# Antibody variants against a Cro/C1-type helix-turn-helix domain protein

The target, a Cro/C1-type helix-turn-helix domain protein: MTTTYKKARLRAKLKLADASEIIGIDEKDLGRIEKGIVKPSLFILKRMAYKYRVTTDYLLGVQL

The starting Fv (chains numbered sequentially, with H: for heavy, L: for light and no prefix for the target): VH: QVQLQQSGPRLVRPSQTLSLTCAISGDPGSSRARIRSWIRQSPSRGLEWLGRTYIRVSGLDDYAVSVKSRITVNPDTSRNQFTLQLNSVTPEDTALYYCARVVVYSLVPSFVFDYWGQGTLVTVSS VL: QSALTQPASVSGSPGQSITISCTGTSSDIGDDDVVSWYQQHPDKAPKVLLYEDSKRASGVSSRFSGSKSGNTASLTISGLQAEDQADYHCSSLEFPITTVFGGGTKLTVL

The predicted pose of the binder on its target:
């Protein structure tokens, strides 16, 4: 199952290792977030939105 | 055993470019320690983070707002080095400059400076 | 003025415990922010002591401990020794990208 986190990274055209570096977390932990095993903190979520240039609503799957 | 060795000029004239190099030795190449940073220290401002470069990703470096228009940090992975360029310097850029290795530990967002260079006192005056 | 506020100086006698505070806003030391602490002896580069509020870096004595409550992080040094006389700096990450430092605290061991 591809999470919105993984979709956002792929949309930004970033490899997992490169994305983890710019977000500031370990690569394996980013992989676990993308697989839905672990939830990101609010700070990590905001950095993902900032670095991937998407909204936090997009990352959380919130549609209005 | 990780050591960061700095080099570069200690006196720079106003309006010129400050250029410093940091060489890393003894680093086993940890996947958690691929970020490089420059920090400066002065009596009036204390420690001041200047920027960080992500050595595996180009074009996504982070720079402090105060220097963003004038700064570049460039990695040279083939030589285990990274550089600081600060353009258009003024006497306010006089400071002790440090390079540092940055470590990422876990799911908690942090950039930890685990090894620092020896420091280079740079004076900007005519 | 730095984004993180530390007392300018603290002092203690050998064997005592002292605490150094580091206070920011919710954007600096808030719910999901973590604090790092650095020790700097005169004419030396800083050395990391603590990360993630309370975790000790490799080789750091258990006399150094940390905590965080609200927007304030604390570094506590127990069993104060002469070699603990140094400057201590806190640091955090301010959204979106900025690393910030406290103004530093000079610890004097009397």
């Amino acid at each position: 199952m591809t999470t919105t986190y993984k979709k956002a990274r792929l949309r930004a055209k970033l490899k997992l290792a490169d994305a983890s570096e710019i977000i500031g977390i370990d690569e394996k932990d980013l992989g676990r977030i993308e697989k839905g095993i672990v939830k990101p903190s609010l700070f990590i979520l905001k950095r993902m939105a900032y670095k991937y240039r998407v909204t936090t609503d997009y990352l959380l799957g919130v549609q209005l | 055993q990780v050591q960061l060795q700095q080099s570069g000029p200690r006196l720079v004239r106003p309006s010129q470019t400050l250029s410093l190099t940091c060489a890393i030795s003894g680093d086993p190449g940890s996947s958690r320690a691929r970020i490089r940073s420059w920090i400066r220290q002065s009596p009036s401002r204390g420690l001041e983070w200047l920027g960080r470069t992500y050595i595996r990703v180009s074009g996504l470096d982070d720079y402090a707002v105060s220097v963003k228009s004038r700064i570049t940090v460039n990695p040279d992975t083939s030589r285990n080095q990274f550089t600081l360029q600060l353009n258009s310097v003024t006497p306010e850029d006089t400071a002790l400059y440090y390079c540092a290795r940055v470590v990422v530990y876990s799911l908690v967002p942090s950039f930890v400076f685990d090894y620092w260079g020896q420091g280079t006192l740079v004076t900007v005056s005519s | 003025q730095s984004a993180l506020t530390q007392p300018a100086s603290v002092s203690g006698s050998p064997g005592q415990s002292i605490t150094i505070s580091c206070t920011g806003t919710s954007s600096d030391i808030g719910d999901d922010d973590v604090v790092s602490w650095y020790q700097q002896h005169p004419d030396k580069a800083p050395k990391v002591l603590l990360y993630e509020d309370s975790k000790r870096a490799s080789g750091v004595s258990s006399r150094f401990s940390g905590s965080k409550s609200g927007n304030t992080a604390s570094l506590t040094i127990s069993g104060l020794q002469a070699e603990d006389q140094a400057d201590y700096h806190c640091s955090s990450l301010e959204f979106p990208i900025t690393t910030v430092f406290g103004g530093g605290t000079k610890l004097t061991v009397l």

The structures and binding effects here are model predictions and may differ from what experiments would show.

## CDR-H2, CDR-H3 and the light-chain loops

How would H:Y54T change the interaction with the target? It likely wouldn't change it, according to the prediction, and the mutation is not kept. In CDR-H2, the H:Tyr54 ring rests on Glu21 and Ile22 of a target helix, whereas threonine only grazes Glu21. A new contact between H:Leu107 and Ile44 may offset the loss.

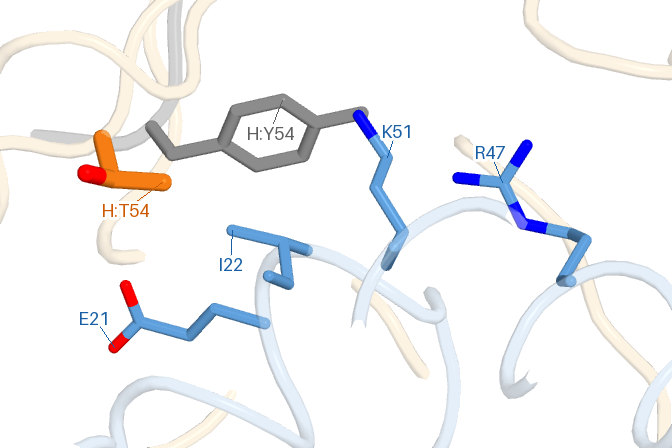
H:Y54T beside Glu21, Ile22, Arg47 and Lys51, with the old side chain gray, the new one orange and target residues blue. Only one of the repeated predictions is pictured each time, with dashes for its possible hydrogen bonds; the description keeps to bonds found in a majority of the models.

Does binding get worse or better with the H:S106K and H:F111N mutant? Most likely neither, as modelled, so both CDR-H3 mutations are dropped. The lysine, like the serine, only skims Asp26 and Asp29, forming no salt bridge. The asparagine gives up the phenylalanine's packing against Gly24 and Arg47, and the contacts do not explain why this is tolerated.

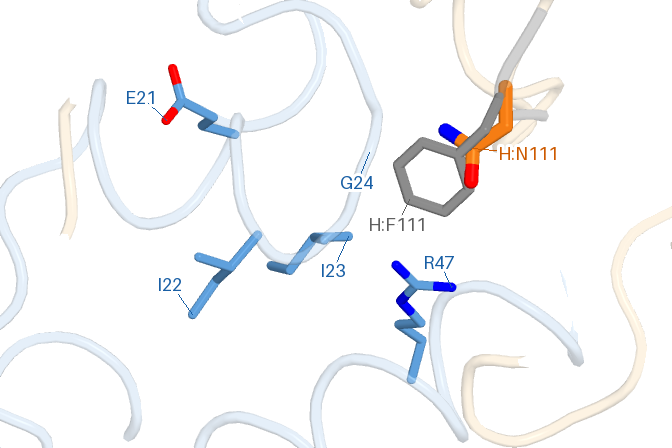
H:F111N with target residues Glu21 to Gly24 and Arg47.

Should H:V108Q with L:P96T be considered a gain-of-binding mutant? Yes, it gains predicted binding and becomes the best design so far. In CDR-L3, L:Thr96 keeps the backbone hydrogen bond to Arg47 and trades proline's contact with Tyr50 for packing against Phe43, Lys46 and Arg47. H:Gln108 has no steady partner, where valine brushed Gly24. Elsewhere, H:Tyr54 gains a hydrogen bond to Arg47, while L:Phe95 leaves Phe43 and Lys46. Neither mutation can be credited alone.

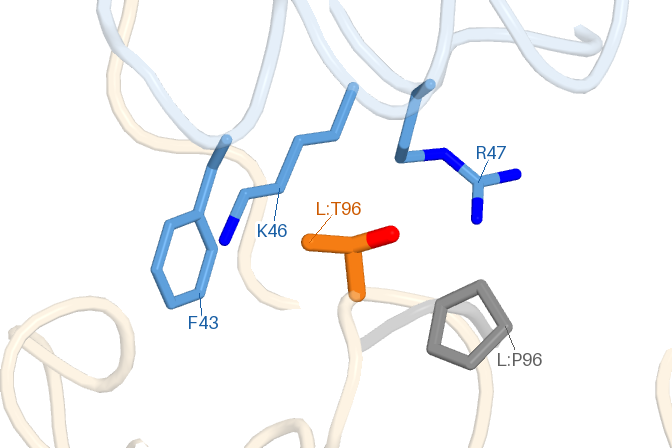
L:P96T near Phe43, Lys46 and Arg47, with the old binder laid onto the new pose.

Could L:D32N give the binder a tighter hold on the target? No, the predicted hold stays similar, and aspartate remains. This CDR-L1 residue only brushes Phe43, and asparagine touches Ser41, Leu42 and Phe43 just as lightly, so the charge seems to matter little.

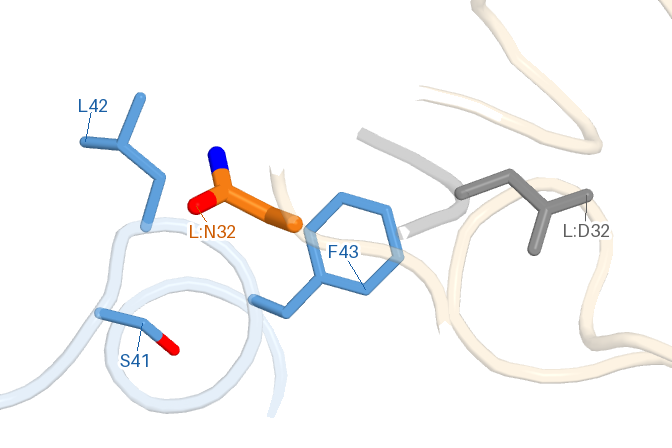
L:D32N near Ser41, Leu42 and Phe43, with the old binder laid onto the new pose.

## The heavy chain around Asp18, Glu21 and Ile22

How would H:Y54W with H:R56H change the interaction? It would weaken it greatly, by prediction, and is rejected. H:Tyr54 lies against Glu21, Ile22 and Lys51 and hydrogen-bonds to Arg47, while H:Arg56 forms a salt bridge with Asp18. The mutant cannot be placed reliably, so its contacts are unknown. A shorter, mostly neutral histidine would plausibly lose the salt bridge, though the bulky tryptophan may share the blame.

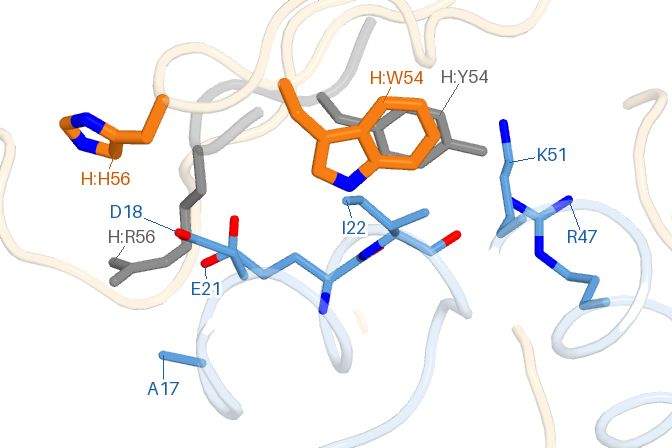
H:Y54W and H:R56H with Ala17, Asp18, Glu21, Ile22, Arg47 and Lys51.

Does binding get worse or better with H:L60Y? Better, the prediction says, and this is now the best design so far. Leucine contacts Ile22 and makes a backbone hydrogen bond to Lys51. Tyrosine keeps both and also lies against Leu14 and Lys51. Its larger ring probably covers more of this patch, where even the lysine offers a nonpolar stem.

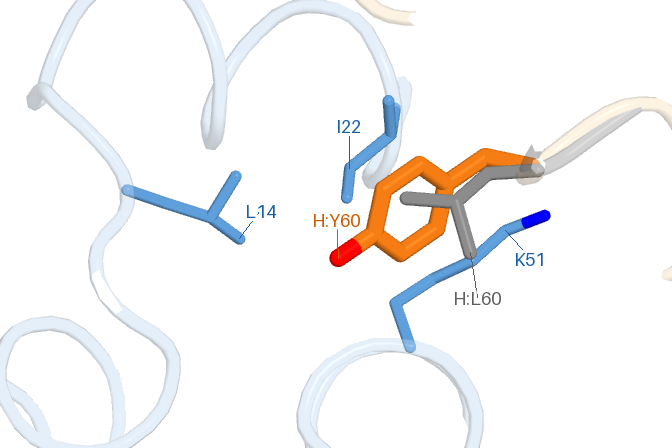
H:L60Y among Leu14, Ile22 and Lys51.

Should H:V57K with H:Y60M count as a gain of binding? No, it is computed to lose binding and is set aside. The lysine keeps valine's contacts with Asp18 and Ile22 and adds Leu14, but forms no salt bridge. Methionine holds Ile22 and Lys51 yet loses Leu14. A charged residue may be a poor substitute for the ring beside that leucine, though the two effects are not separated.

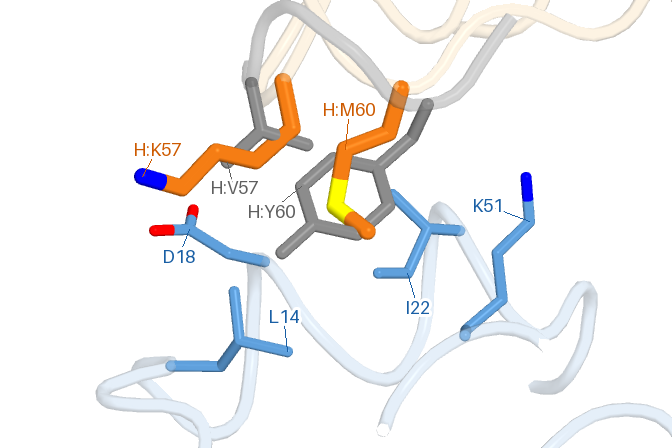
H:Y60M and H:V57K with Leu14, Asp18, Ile22 and Lys51.

Could H:V57W with L:D33N tighten the hold? No, a far looser hold is predicted, and neither is kept. Tryptophan adds a Leu14 contact and a hydrogen bond to Asp18, and L:Asn33 settles against Phe43, which aspartate only grazed. Although H:Arg32 loses its packing against Asp26, the contacts do not explain so large a drop.

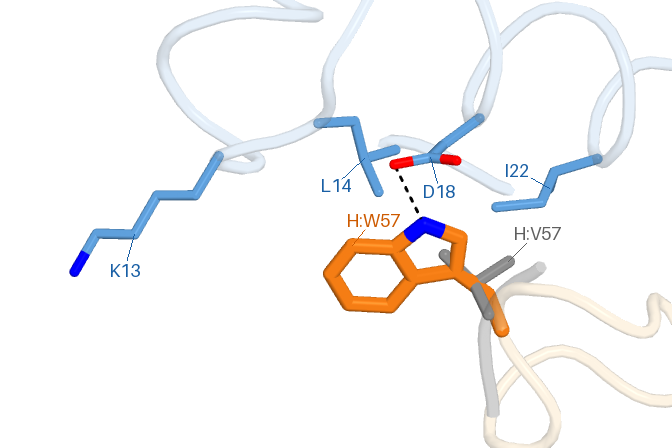
H:V57W with Lys13, Leu14, Asp18 and Ile22.

How would H:R34K with H:Q108M change the interaction? It is expected to weaken it, so the best design so far stands. In CDR-H1, lysine sits more closely against Glu21 than arginine did, while H:Arg32 loses its packing against Asp26. Methionine has no steady partner, where glutamine skimmed Ile44. These small shifts leave the cause unclear.

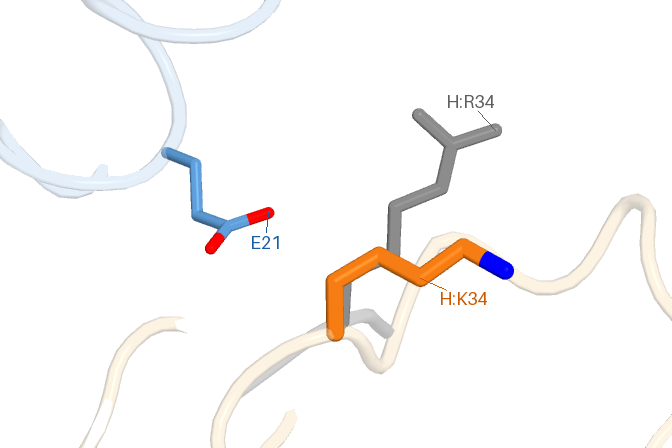
H:R34K beside Glu21.

## The loops facing Glu21 to Asp26 and Ser41 to Lys51

Does binding get worse or better with H:Y105G and L:T96P? Far better, as modelled, making this the best design so far. H:Tyr105 had no steady target contact, but glycine hydrogen-bonds backbone to backbone with Gly24 and Asp26, and H:Ser106 also pairs with Asp26. Glycine's flexibility may let CDR-H3 lie along this target loop. The restored L:Pro96 keeps the Arg47 backbone bond and exchanges threonine's packing for Tyr50. Its share of the gain is unknown.

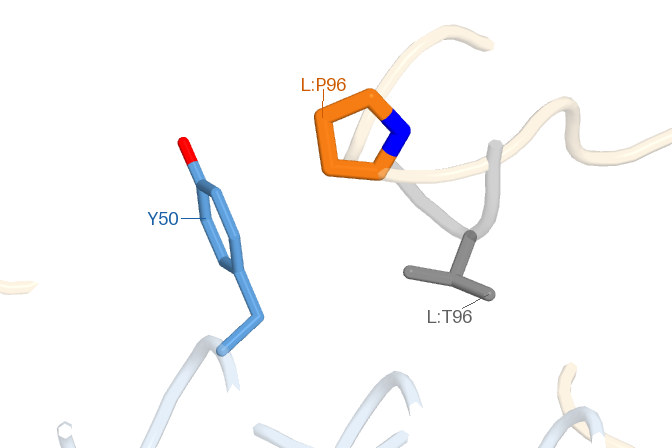
L:T96P beside Tyr50, with the old binder laid onto the new pose.

Should H:I35P be considered a gain-of-binding mutant? No, it is predicted to be neutral, and isoleucine stays. Both residues rest against Glu21, which suggests that either nonpolar side chain serves. Nearby, H:Arg32 swaps its Asp26 salt bridge for simple packing and H:Val57 leaves Ile22, at no evident cost.

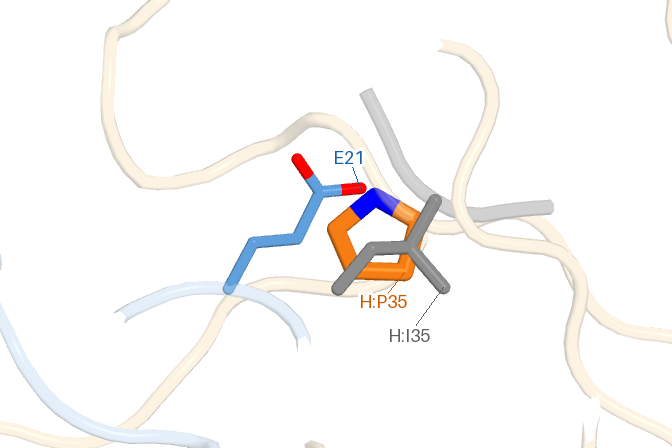
H:I35P beside Glu21.

Could H:S110E with L:D32N give a tighter hold? No, the modelled hold stays similar, and neither is carried forward. Glutamate preserves serine's backbone bond with Gly24, which needs no particular side chain. L:Asp32 by now lies against Ser41 and Phe43 and hydrogen-bonds to the backbone of Leu42 and Phe43. Asparagine loses all of this, so those contacts may be worth less than they appear.

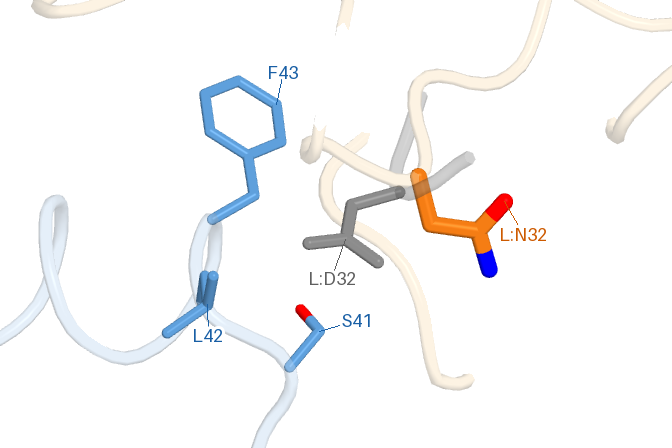
L:D32N with Ser41, Leu42 and Phe43.

How would H:V104Y with H:G105Y change the interaction? It is predicted to weaken it sharply, and both are discarded. H:Tyr104 retains valine's contacts with Glu21, Gly24 and Ile25. H:Tyr105 loses glycine's backbone bonds and merely skims the target loop, and H:Gln108 loses a hydrogen bond to Ser41. This fits a preference for glycine at H:105 without isolating it.

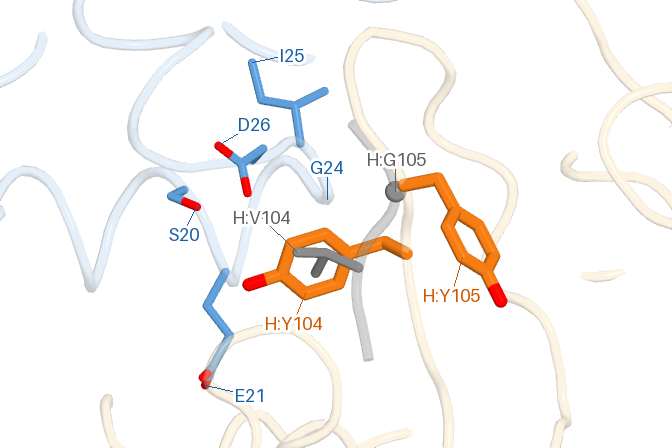
H:V104Y and H:G105Y with Ser20, Glu21, Gly24, Ile25 and Asp26.

Does binding get worse or better with H:V104Y and H:P109W? Worse, by prediction, so this pair is dropped. The tyrosine adds a hydrogen bond to Ser20. Proline nestles among Ile25, Phe43, Ile44 and Arg47, but tryptophan loses both isoleucines, and H:Gly105 loses its bond to Gly24. Extra bulk at either position may disturb the fit of CDR-H3.

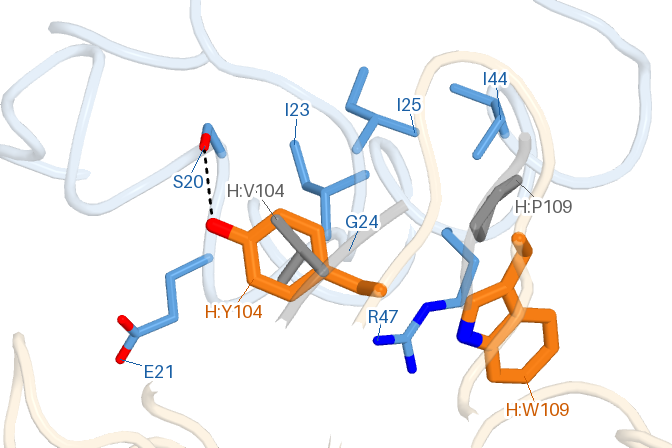
H:V104Y and H:P109W with Ser20, Glu21, Gly24, Ile25, Ile44 and Arg47.

Should H:Y60A with L:D32L count as a gain of binding? No, it loses predicted binding and is not kept. Alanine gives up tyrosine's Leu14 contact and scarcely reaches Ile22. Leucine cannot make aspartate's hydrogen bonds, and L:Leu93 and L:Phe95 come away from Phe43. Since L:D32N is tolerated, the missing ring is a plausible cause, though the leucine may contribute.

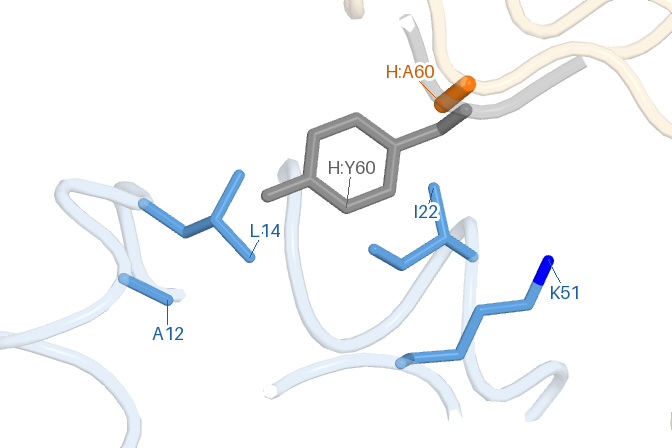
H:Y60A with Ala12, Leu14, Ile22 and Lys51.

## The whole interface

The best design overall carries H:L60Y, H:Y105G and H:V108Q, with L:Pro96 as at the start. It is predicted to bind far better than the starting Fv, through a confidently modelled interface.

Its sequence: VH: QVQLQQSGPRLVRPSQTLSLTCAISGDPGSSRARIRSWIRQSPSRGLEWLGRTYIRVSGYDDYAVSVKSRITVNPDTSRNQFTLQLNSVTPEDTALYYCARVVVGSLQPSFVFDYWGQGTLVTVSS VL: QSALTQPASVSGSPGQSITISCTGTSSDIGDDDVVSWYQQHPDKAPKVLLYEDSKRASGVSSRFSGSKSGNTASLTISGLQAEDQADYHCSSLEFPITTVFGGGTKLTVL

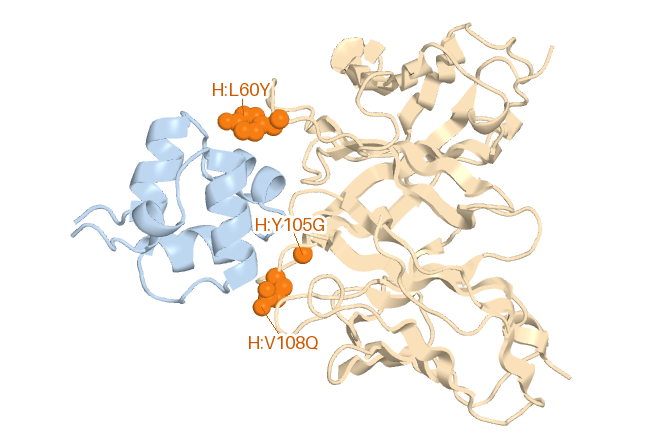
The final complex, with the target pale blue, the binder pale orange and side chains that differ from the start as orange spheres.

What does this target want from a binder? The predictions favor a CDR-H3 that pairs its backbone with Gly24 and Asp26, with glycine at H:105 and compact nonpolar residues at H:104 and H:109. Polar H:Gln108 reaches Ser41. All of these preferences come from paired mutations. The only isolated gain is tyrosine at H:60, whose ring covers Leu14 and Ile22.

Around this core, the favored design pairs H:Arg56 with Asp18, H:Arg32 with Asp26 and H:Asp62 with Lys51, while nonpolar L:Leu93, L:Phe95, L:Pro96 and L:Ile97 cover the helix from Phe43 to Tyr50.

The predictions argue against shrinking H:Tyr60, replacing H:Tyr54 and H:Arg56 together, or placing bulky residues at H:57, H:104, H:105 or H:109, even where a larger side chain makes new contacts.